Engineer: The target is a bacterial HD domain-containing protein: MIPETQTQSRPLSPRFAHALTYAFHLHQHQLRKGSSVPYISHLMSVAALVLEDGGNEDAAIAALLHDAIEDQGGNATRNEIRKQFGDAVLRIVDACTESDETPKPSWKERKLRAIAQLQQAEPAIQRVILADKLHNLRCIWTDWQRQGDRVWQRFNASPADILWFYRACLDAVGDRFSSPMLIELRTLLTNLENSLDNLRGCLKSIACNVKHSEIPPSPP

The starting nanobody, numbered sequentially along its chain, is: QVQLVESGGGSVQAGGSLRLSCVASGDTSNIFIYGWFRQAPGKEREGVAALSVHYGLTYYADSVKGRFTVSLDNAKNTVYLQMNSLKPEDTALYYCAAFERVGGRYTVEDAIVYWGQGTQVTVSA

Computed backbone of the complex, before any changes:
């Protein structure tokens, strides 16, 4: 019996094409928050990142469907995912779905729970969640290059809290695997953190009596 | 071009409160910071408070921390300075300033700065 010592990628089956079609139908009228970009763009991007990172077909299907329960039909959609794609896919999608707890905990409490769950999650779940974060951070970075700090207006949480959450997610995974995805996520996050620190420096310089002799006064 | 008009200054006894307003008009799309400055007779102009337009982050001079609050109403393009527990040493001409970013850089050194005409605050003992 030959030991199974290597992970091998395999071609995708028609099952993936079915999942893509299903994701399209579920989300076909949905747009990215604050834009006119079809939501399927995000789902396709996350699935592509998962595949490039070495995820299997179940993880790639789960990436296509990772918002389906939360956004598009709750328990009916959960049941359909299990029926069409199986328990392995559903387990990953459930891990991406926030609990419907009442009363709803604060933003910070929900994110602390998400970080703890990510830390304990199996690698397939970690891969999908980090791919989702990477795609969202790419979009923030791209928009920041064009709009500057206005990009943050579409979020309910402060930029500092959002960047804290991304950093905590990255730290929760640690060094368990080396991947271009994690390197890119770390780089983009550092760039955004540095931009925020520069802004804080500007505010302090203005408010704390750093000499402004180079700033022309208004004429009397 | 950005124009700034301050209002709300006046005379008040020590311990009182005033709220200054600064209405910004013109093309404010590249303004990233509003600041309040003040200048007392015989002194250099000094910073009082600063606010980021998009983050709501604020910074205060030590002499006003806990007494002054800066805020922004984006719908009205109006910056406020709420001044509580006023002291005679707060007496000054108060100026609003707007800092416009140049290109993709967010530095005071590179910013274009617009100033208002100022509004007088007088605090009597």

Analyst: All structures and binding outcomes here are computed predictions, not measurements.

Engineer: What comes of S29R+H54Y+L57E, in CDR1 and CDR2?

Analyst: Predicted affinity increases, making this the parent, the design to build on. Where Leu57 touches target Leu203, Glu57 forms a salt bridge with target Arg200, one possible contributor. Tyr54 trades histidine's hydrogen bond to target Gln153 for packing, and Arg29 keeps a backbone hydrogen bond to target Arg150.

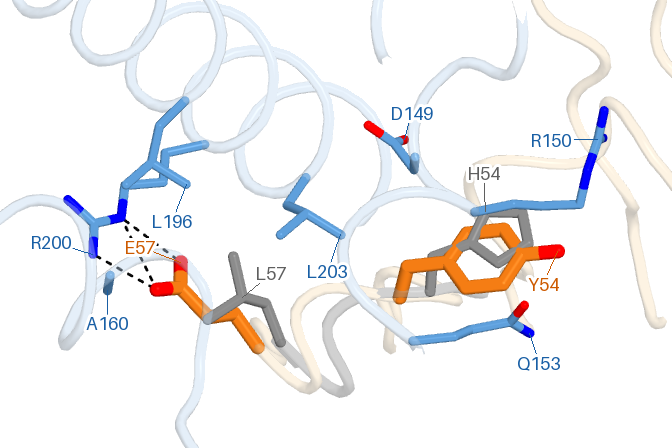
H54Y+L57E near target Gln153, Arg200 and Leu203, with old side chains gray, new ones orange and target residues blue. These views use one predicted model apiece and draw its polar contacts as dashes; a bond that most other predictions lack is treated as absent in the text.

Engineer: And A50G+S52T+Y55F, all in CDR2?

Analyst: It ranks far worse, with no reliable placement on the target. Phenylalanine lacks the hydroxyl of Tyr55, which hydrogen-bonds to target Asp149 and Trp152. Glycine withdraws a methyl from beside target Leu203 and Ile206, and threonine adds a branch near target Leu199. Any could contribute.

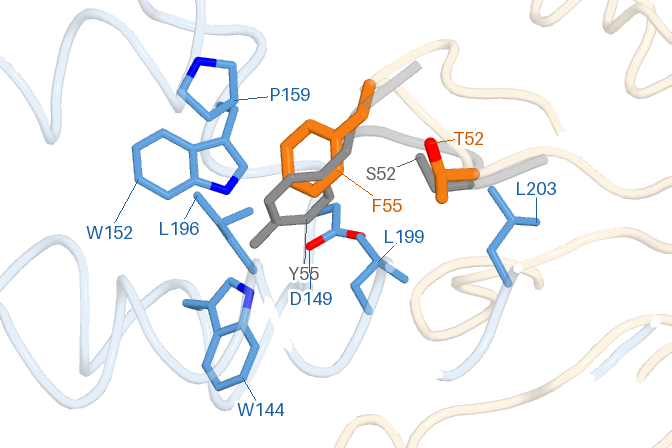
Y55F+S52T beside target Asp149, Trp152 and Leu199.

Engineer: How does I33V+S52A+F99V fare, with one change per CDR?

Analyst: Predicted affinity decreases sharply, and the binding mode is uncertain. The parent's Ile33 and Phe99 both meet Ile206 on the hydrophobic face of a target helix, so shrinking them together may leave a gap.

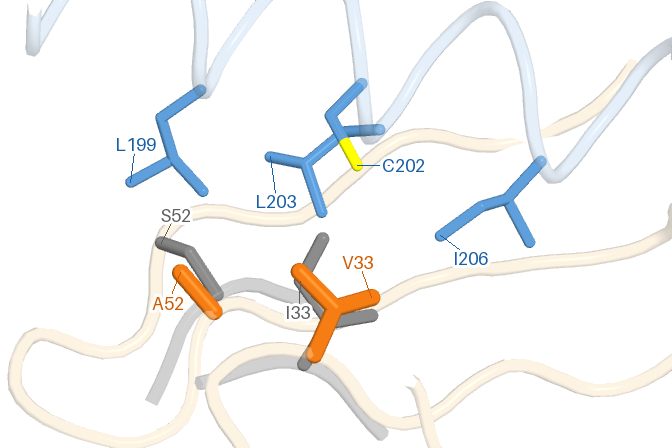
I33V+S52A with target Leu199, Cys202, Leu203 and Ile206.

Engineer: What does Y54L+Y55N+E109S do?

Analyst: It is predicted to bind much more weakly. Asn55 only brushes target Pro159, while Leu54 moves into Tyr55's former pocket among target Trp152, Leu196 and Leu199. Leucine may be a poor substitute for that ring. Ser109, in CDR3, makes only marginal contact.

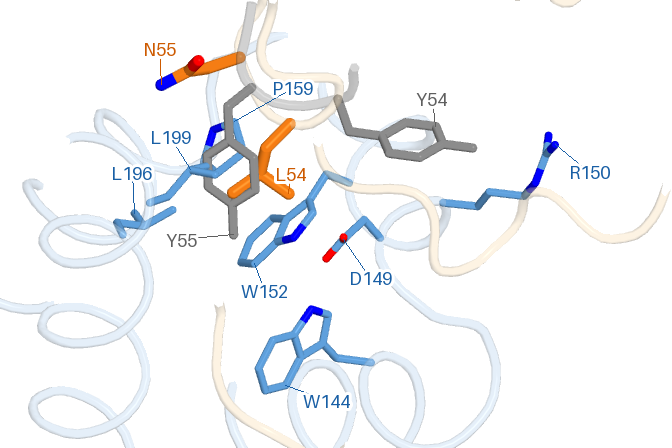
Y54L+Y55N near target Trp152, Pro159 and Leu196.

Engineer: What about I33L+E57K+G104A?

Analyst: This step ranks far worse and yields no trustworthy complex. Lys57 would put a positive charge near target Arg200, replacing the salt bridge, while Leu33 may fit the helix differently. The parent's Gly104, in CDR3, only grazes target Trp144.

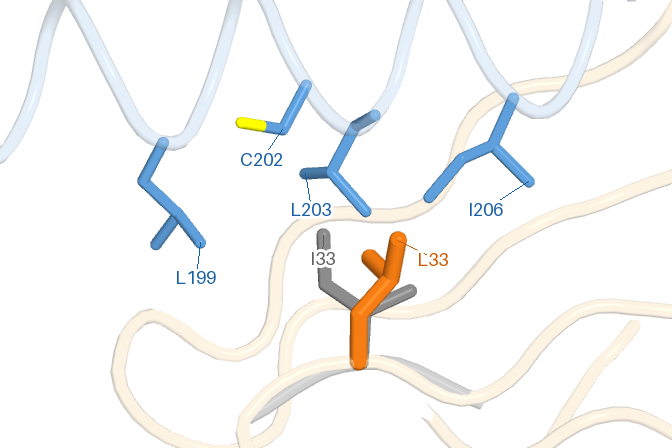
I33L, overlaid on the parent's pose, with target Leu199, Leu203 and Ile206.

Engineer: And S52G+Y54T+V113I?

Analyst: Predicted affinity decreases greatly, again without a dependable pose. Threonine probably cannot match Tyr54's reach across target Asp149, Arg150 and Gln153, and Gly52 offers no side chain to target Leu199 and Leu203. The parent's Val113 has no consistent contact.

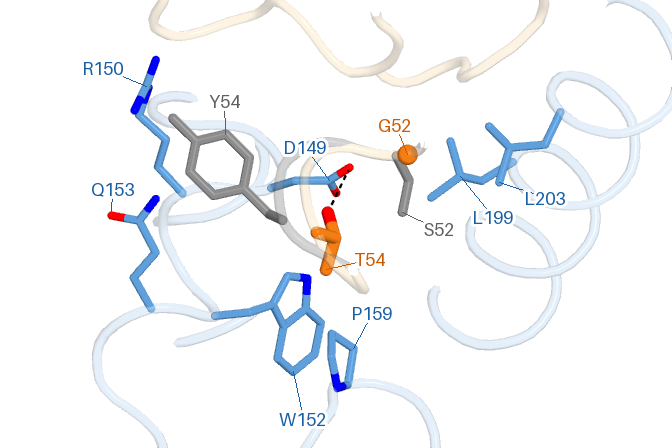
Y54T+S52G near target Asp149, Gln153 and Leu203.

Engineer: Where does I33V+A50L+L51T land?

Analyst: It ranks worse. Ile33 touches target Leu199, Cys202, Leu203 and Ile206, but Val33 keeps only Leu203. Leu50 reaches further, to target Ala207, while Thr51 loses a faint contact. The thinner packing at binder position 33 may outweigh that extra reach.

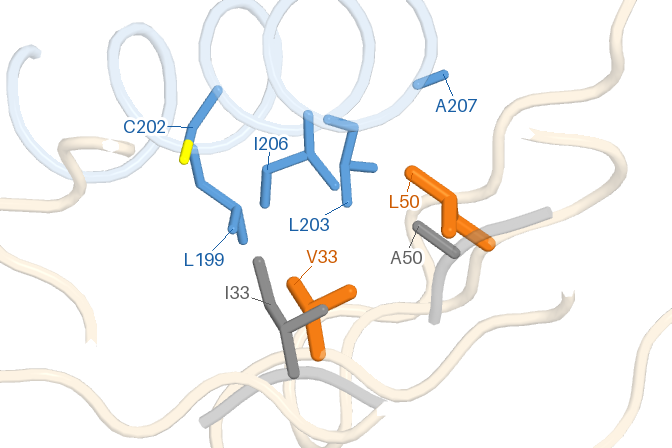
I33V+A50L against target Leu203, Ile206 and Ala207.

Engineer: What happens with Y55G+Y59P+R101P?

Analyst: Predicted affinity decreases steeply. Gly55 loses all of tyrosine's packing and hydrogen bonds, a likely cause. Pro59 still touches target Leu203, Lys204 and Ala207, and Pro101 gives up only faint contacts, though either proline could strain the backbone.

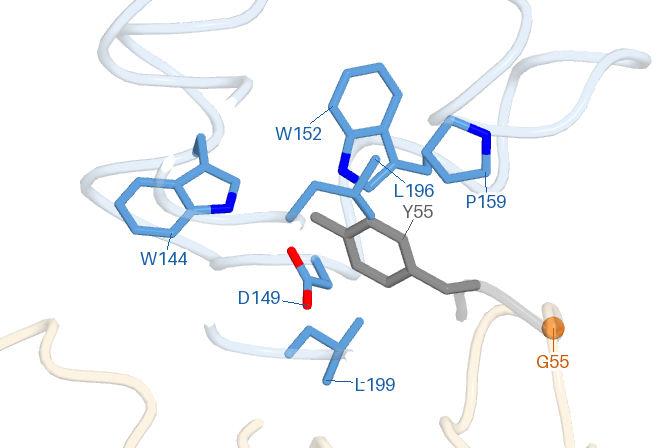
Y55G beside target Trp152, Pro159 and Leu199.

Engineer: How about Y55W+R101D+V108L?

Analyst: It is predicted to bind more tightly and becomes the parent. Trp55 loses the hydrogen bond to target Trp152 but keeps tyrosine's packing partners and adds target Leu163 and Ser195, suggesting a better-filled pocket. In CDR3, Leu108 adds target Glu214, and Asp101 has no lasting contact. No change can take sole credit.

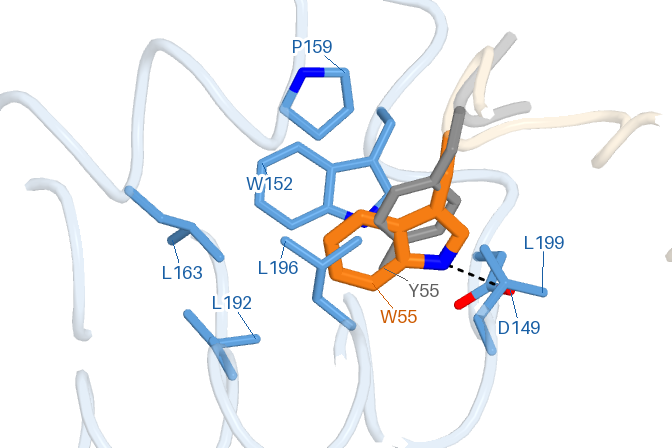
Y55W among target Trp152, Leu163 and Leu196.

Engineer: And S52A+V53P+T107S?

Analyst: This ranks better and is carried forward as the parent. Ala52 meets target Leu199 and Leu203 as serine does, Pro53 stays off the target, and Ser107 still only skims target Cys202. These contacts do not explain the gain, though proline might steady CDR2.

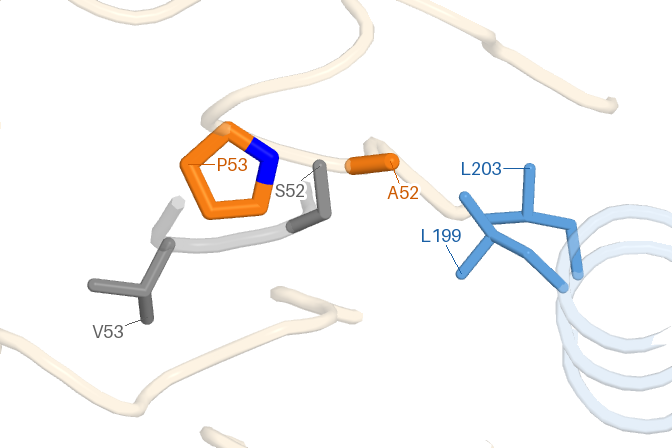
S52A+V53P near target Leu199 and Leu203.

Engineer: What follows from Y54K+W55N+E57L?

Analyst: A large decrease in predicted affinity. Asn55 lacks tryptophan's contacts with target Leu163, Leu196 and Leu199, Lys54 leaves target Trp152 and Pro159, and Leu57 cannot form the salt bridge to target Arg200. Lost burial and lost charge pairing may both matter.

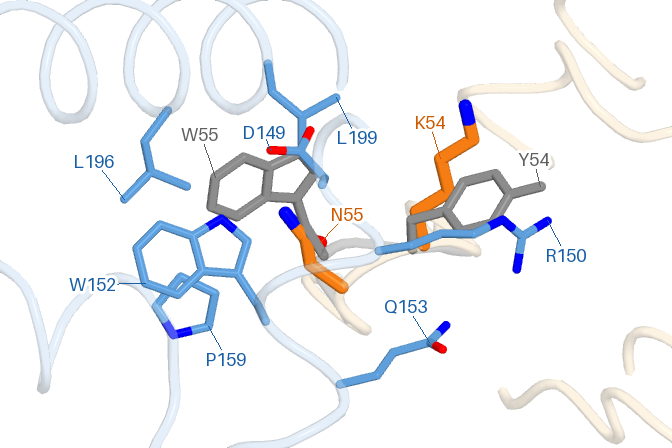
W55N+Y54K near target Trp152, Pro159 and Leu199, with the parent overlaid on the new pose.

Engineer: How does Y54L+W55S+G104S compare?

Analyst: It ranks far worse than the parent. Ser55 and Ser104 have no stable target contact, and Leu54 loses the hydrogen bond to target Gln153. A small polar residue at binder position 55 probably leaves the hydrophobic pocket unfilled.

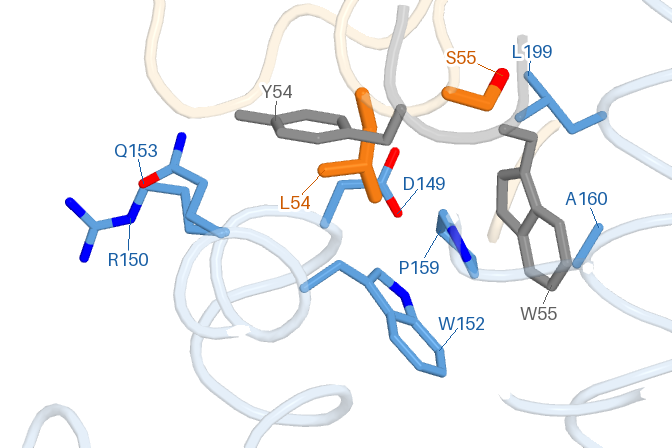
Y54L+W55S beside target Trp152, Gln153 and Pro159.

Engineer: What about N30H+Y54N+E109K?

Analyst: It is predicted to bind far more weakly. In CDR1, His30 loses Asn30's hydrogen bonds to the backbone of target Gln147, Asp149 and Arg150. Asn54 still bonds to target Gln153 but no longer covers target Trp152 and Pro159. Lys109 gains a backbone hydrogen bond with target Glu214, apparently too little to compensate.

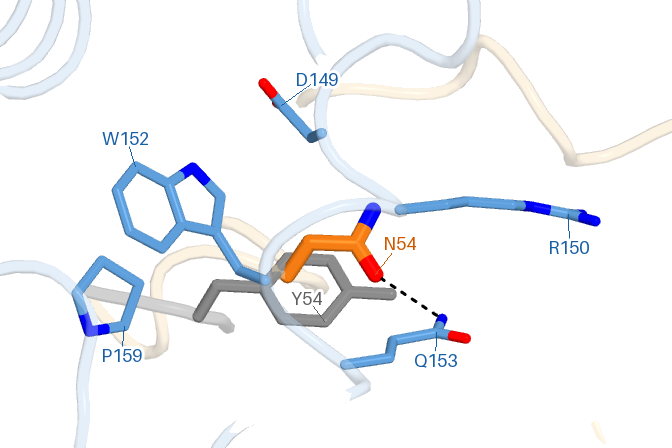
Y54N near target Asp149, Trp152 and Gln153.

Engineer: And I31V+A52S+L108I?

Analyst: Predicted affinity is essentially unchanged, and the parent stays. Val31 remains peripheral, Ser52 drops target Leu203, and Ile108 drops target Glu214 while keeping Cys202 and Ile206. These modest swaps seem tolerated together.

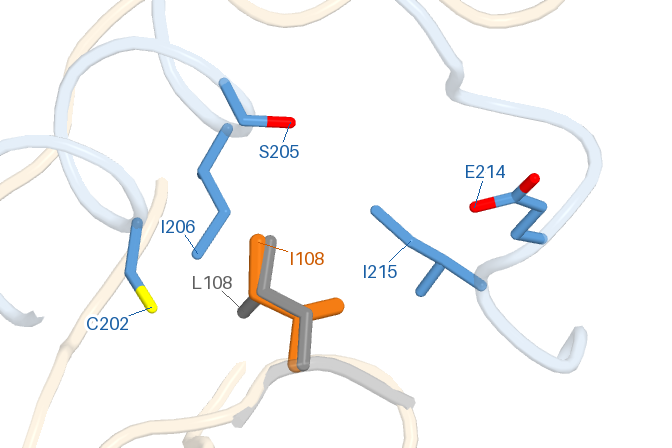
L108I beside target Cys202, Ile206 and Glu214.

Engineer: What does R29F+A52S+Y54G give?

Analyst: A far worse ranking. Phe29 loses arginine's contacts with target Arg150 and Gln153, and Gly54 retains only glancing contact where tyrosine's ring lay. Since A52S is tolerated in the previous step, the other two changes are likelier causes.

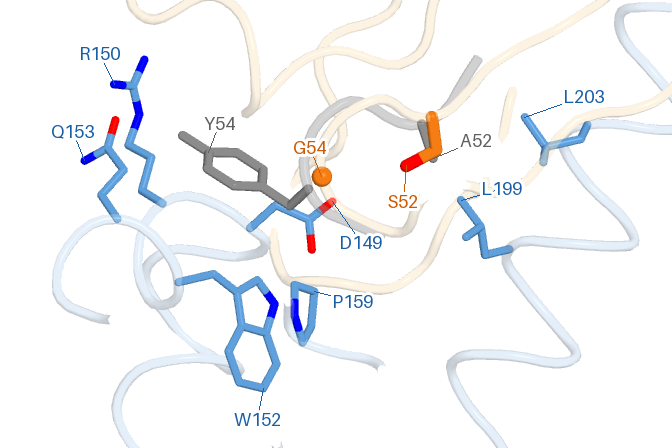
Y54G+A52S near target Trp152, Gln153 and Leu199.

Engineer: How does Y59K+G104S+Y106I turn out?

Analyst: Predicted affinity decreases. In CDR3, Tyr106 spans target Trp144, Asp149, Ser195, Asn198 and Leu199, whereas Ile106 packs only against Leu199, with a backbone hydrogen bond to Asn198. Lys59 loses target Cys208, and Ser104 stays marginal. Removing two broad rings plausibly costs packing.

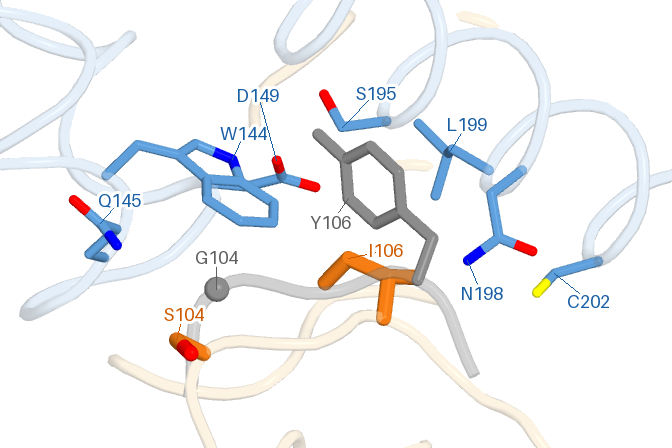
Y106I+G104S near target Trp144, Asn198 and Leu199.

Engineer: Which design is best overall?

Analyst: The one carrying S29R+S52A+V53P+H54Y+Y55W+L57E+R101D+T107S+V108L. It ranks far better than the start, with a confidently predicted interface. Its sequence is: QVQLVESGGGSVQAGGSLRLSCVASGDTRNIFIYGWFRQAPGKEREGVAALAPYWGETYYADSVKGRFTVSLDNAKNTVYLQMNSLKPEDTALYYCAAFEDVGGRYSLEDAIVYWGQGTQVTVSA

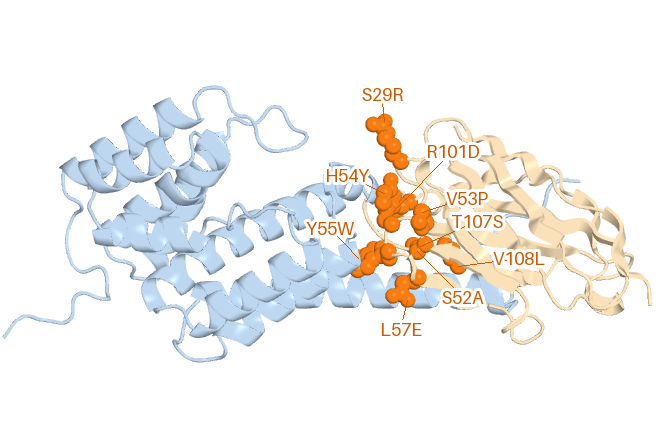
The final complex, with the target pale blue, the binder pale orange and side chains that differ from the start as orange spheres.

Engineer: What does this target want from a binder?

Analyst: The predictions favor hydrophobic cover for target Leu199, Cys202, Leu203 and Ile206, supplied by binder Phe32, Ile33, Phe37, Ala50, Phe99 and Leu108, with a small alanine or serine at 52. They favor large aromatics too: Trp55 in the pocket by target Leu163 and Leu196, Tyr54 against target Trp152 and Pro159, and Tyr59 and Tyr106 along the flanks. Polar anchors come from Glu57, paired with target Arg200, and Asn30, bonded to the target backbone.

They disfavor losing the rings at binder positions 54, 55 and 106, replacing Ile33, or removing the negative charge at 57. Every step combines several changes, so these preferences for individual positions remain inferences.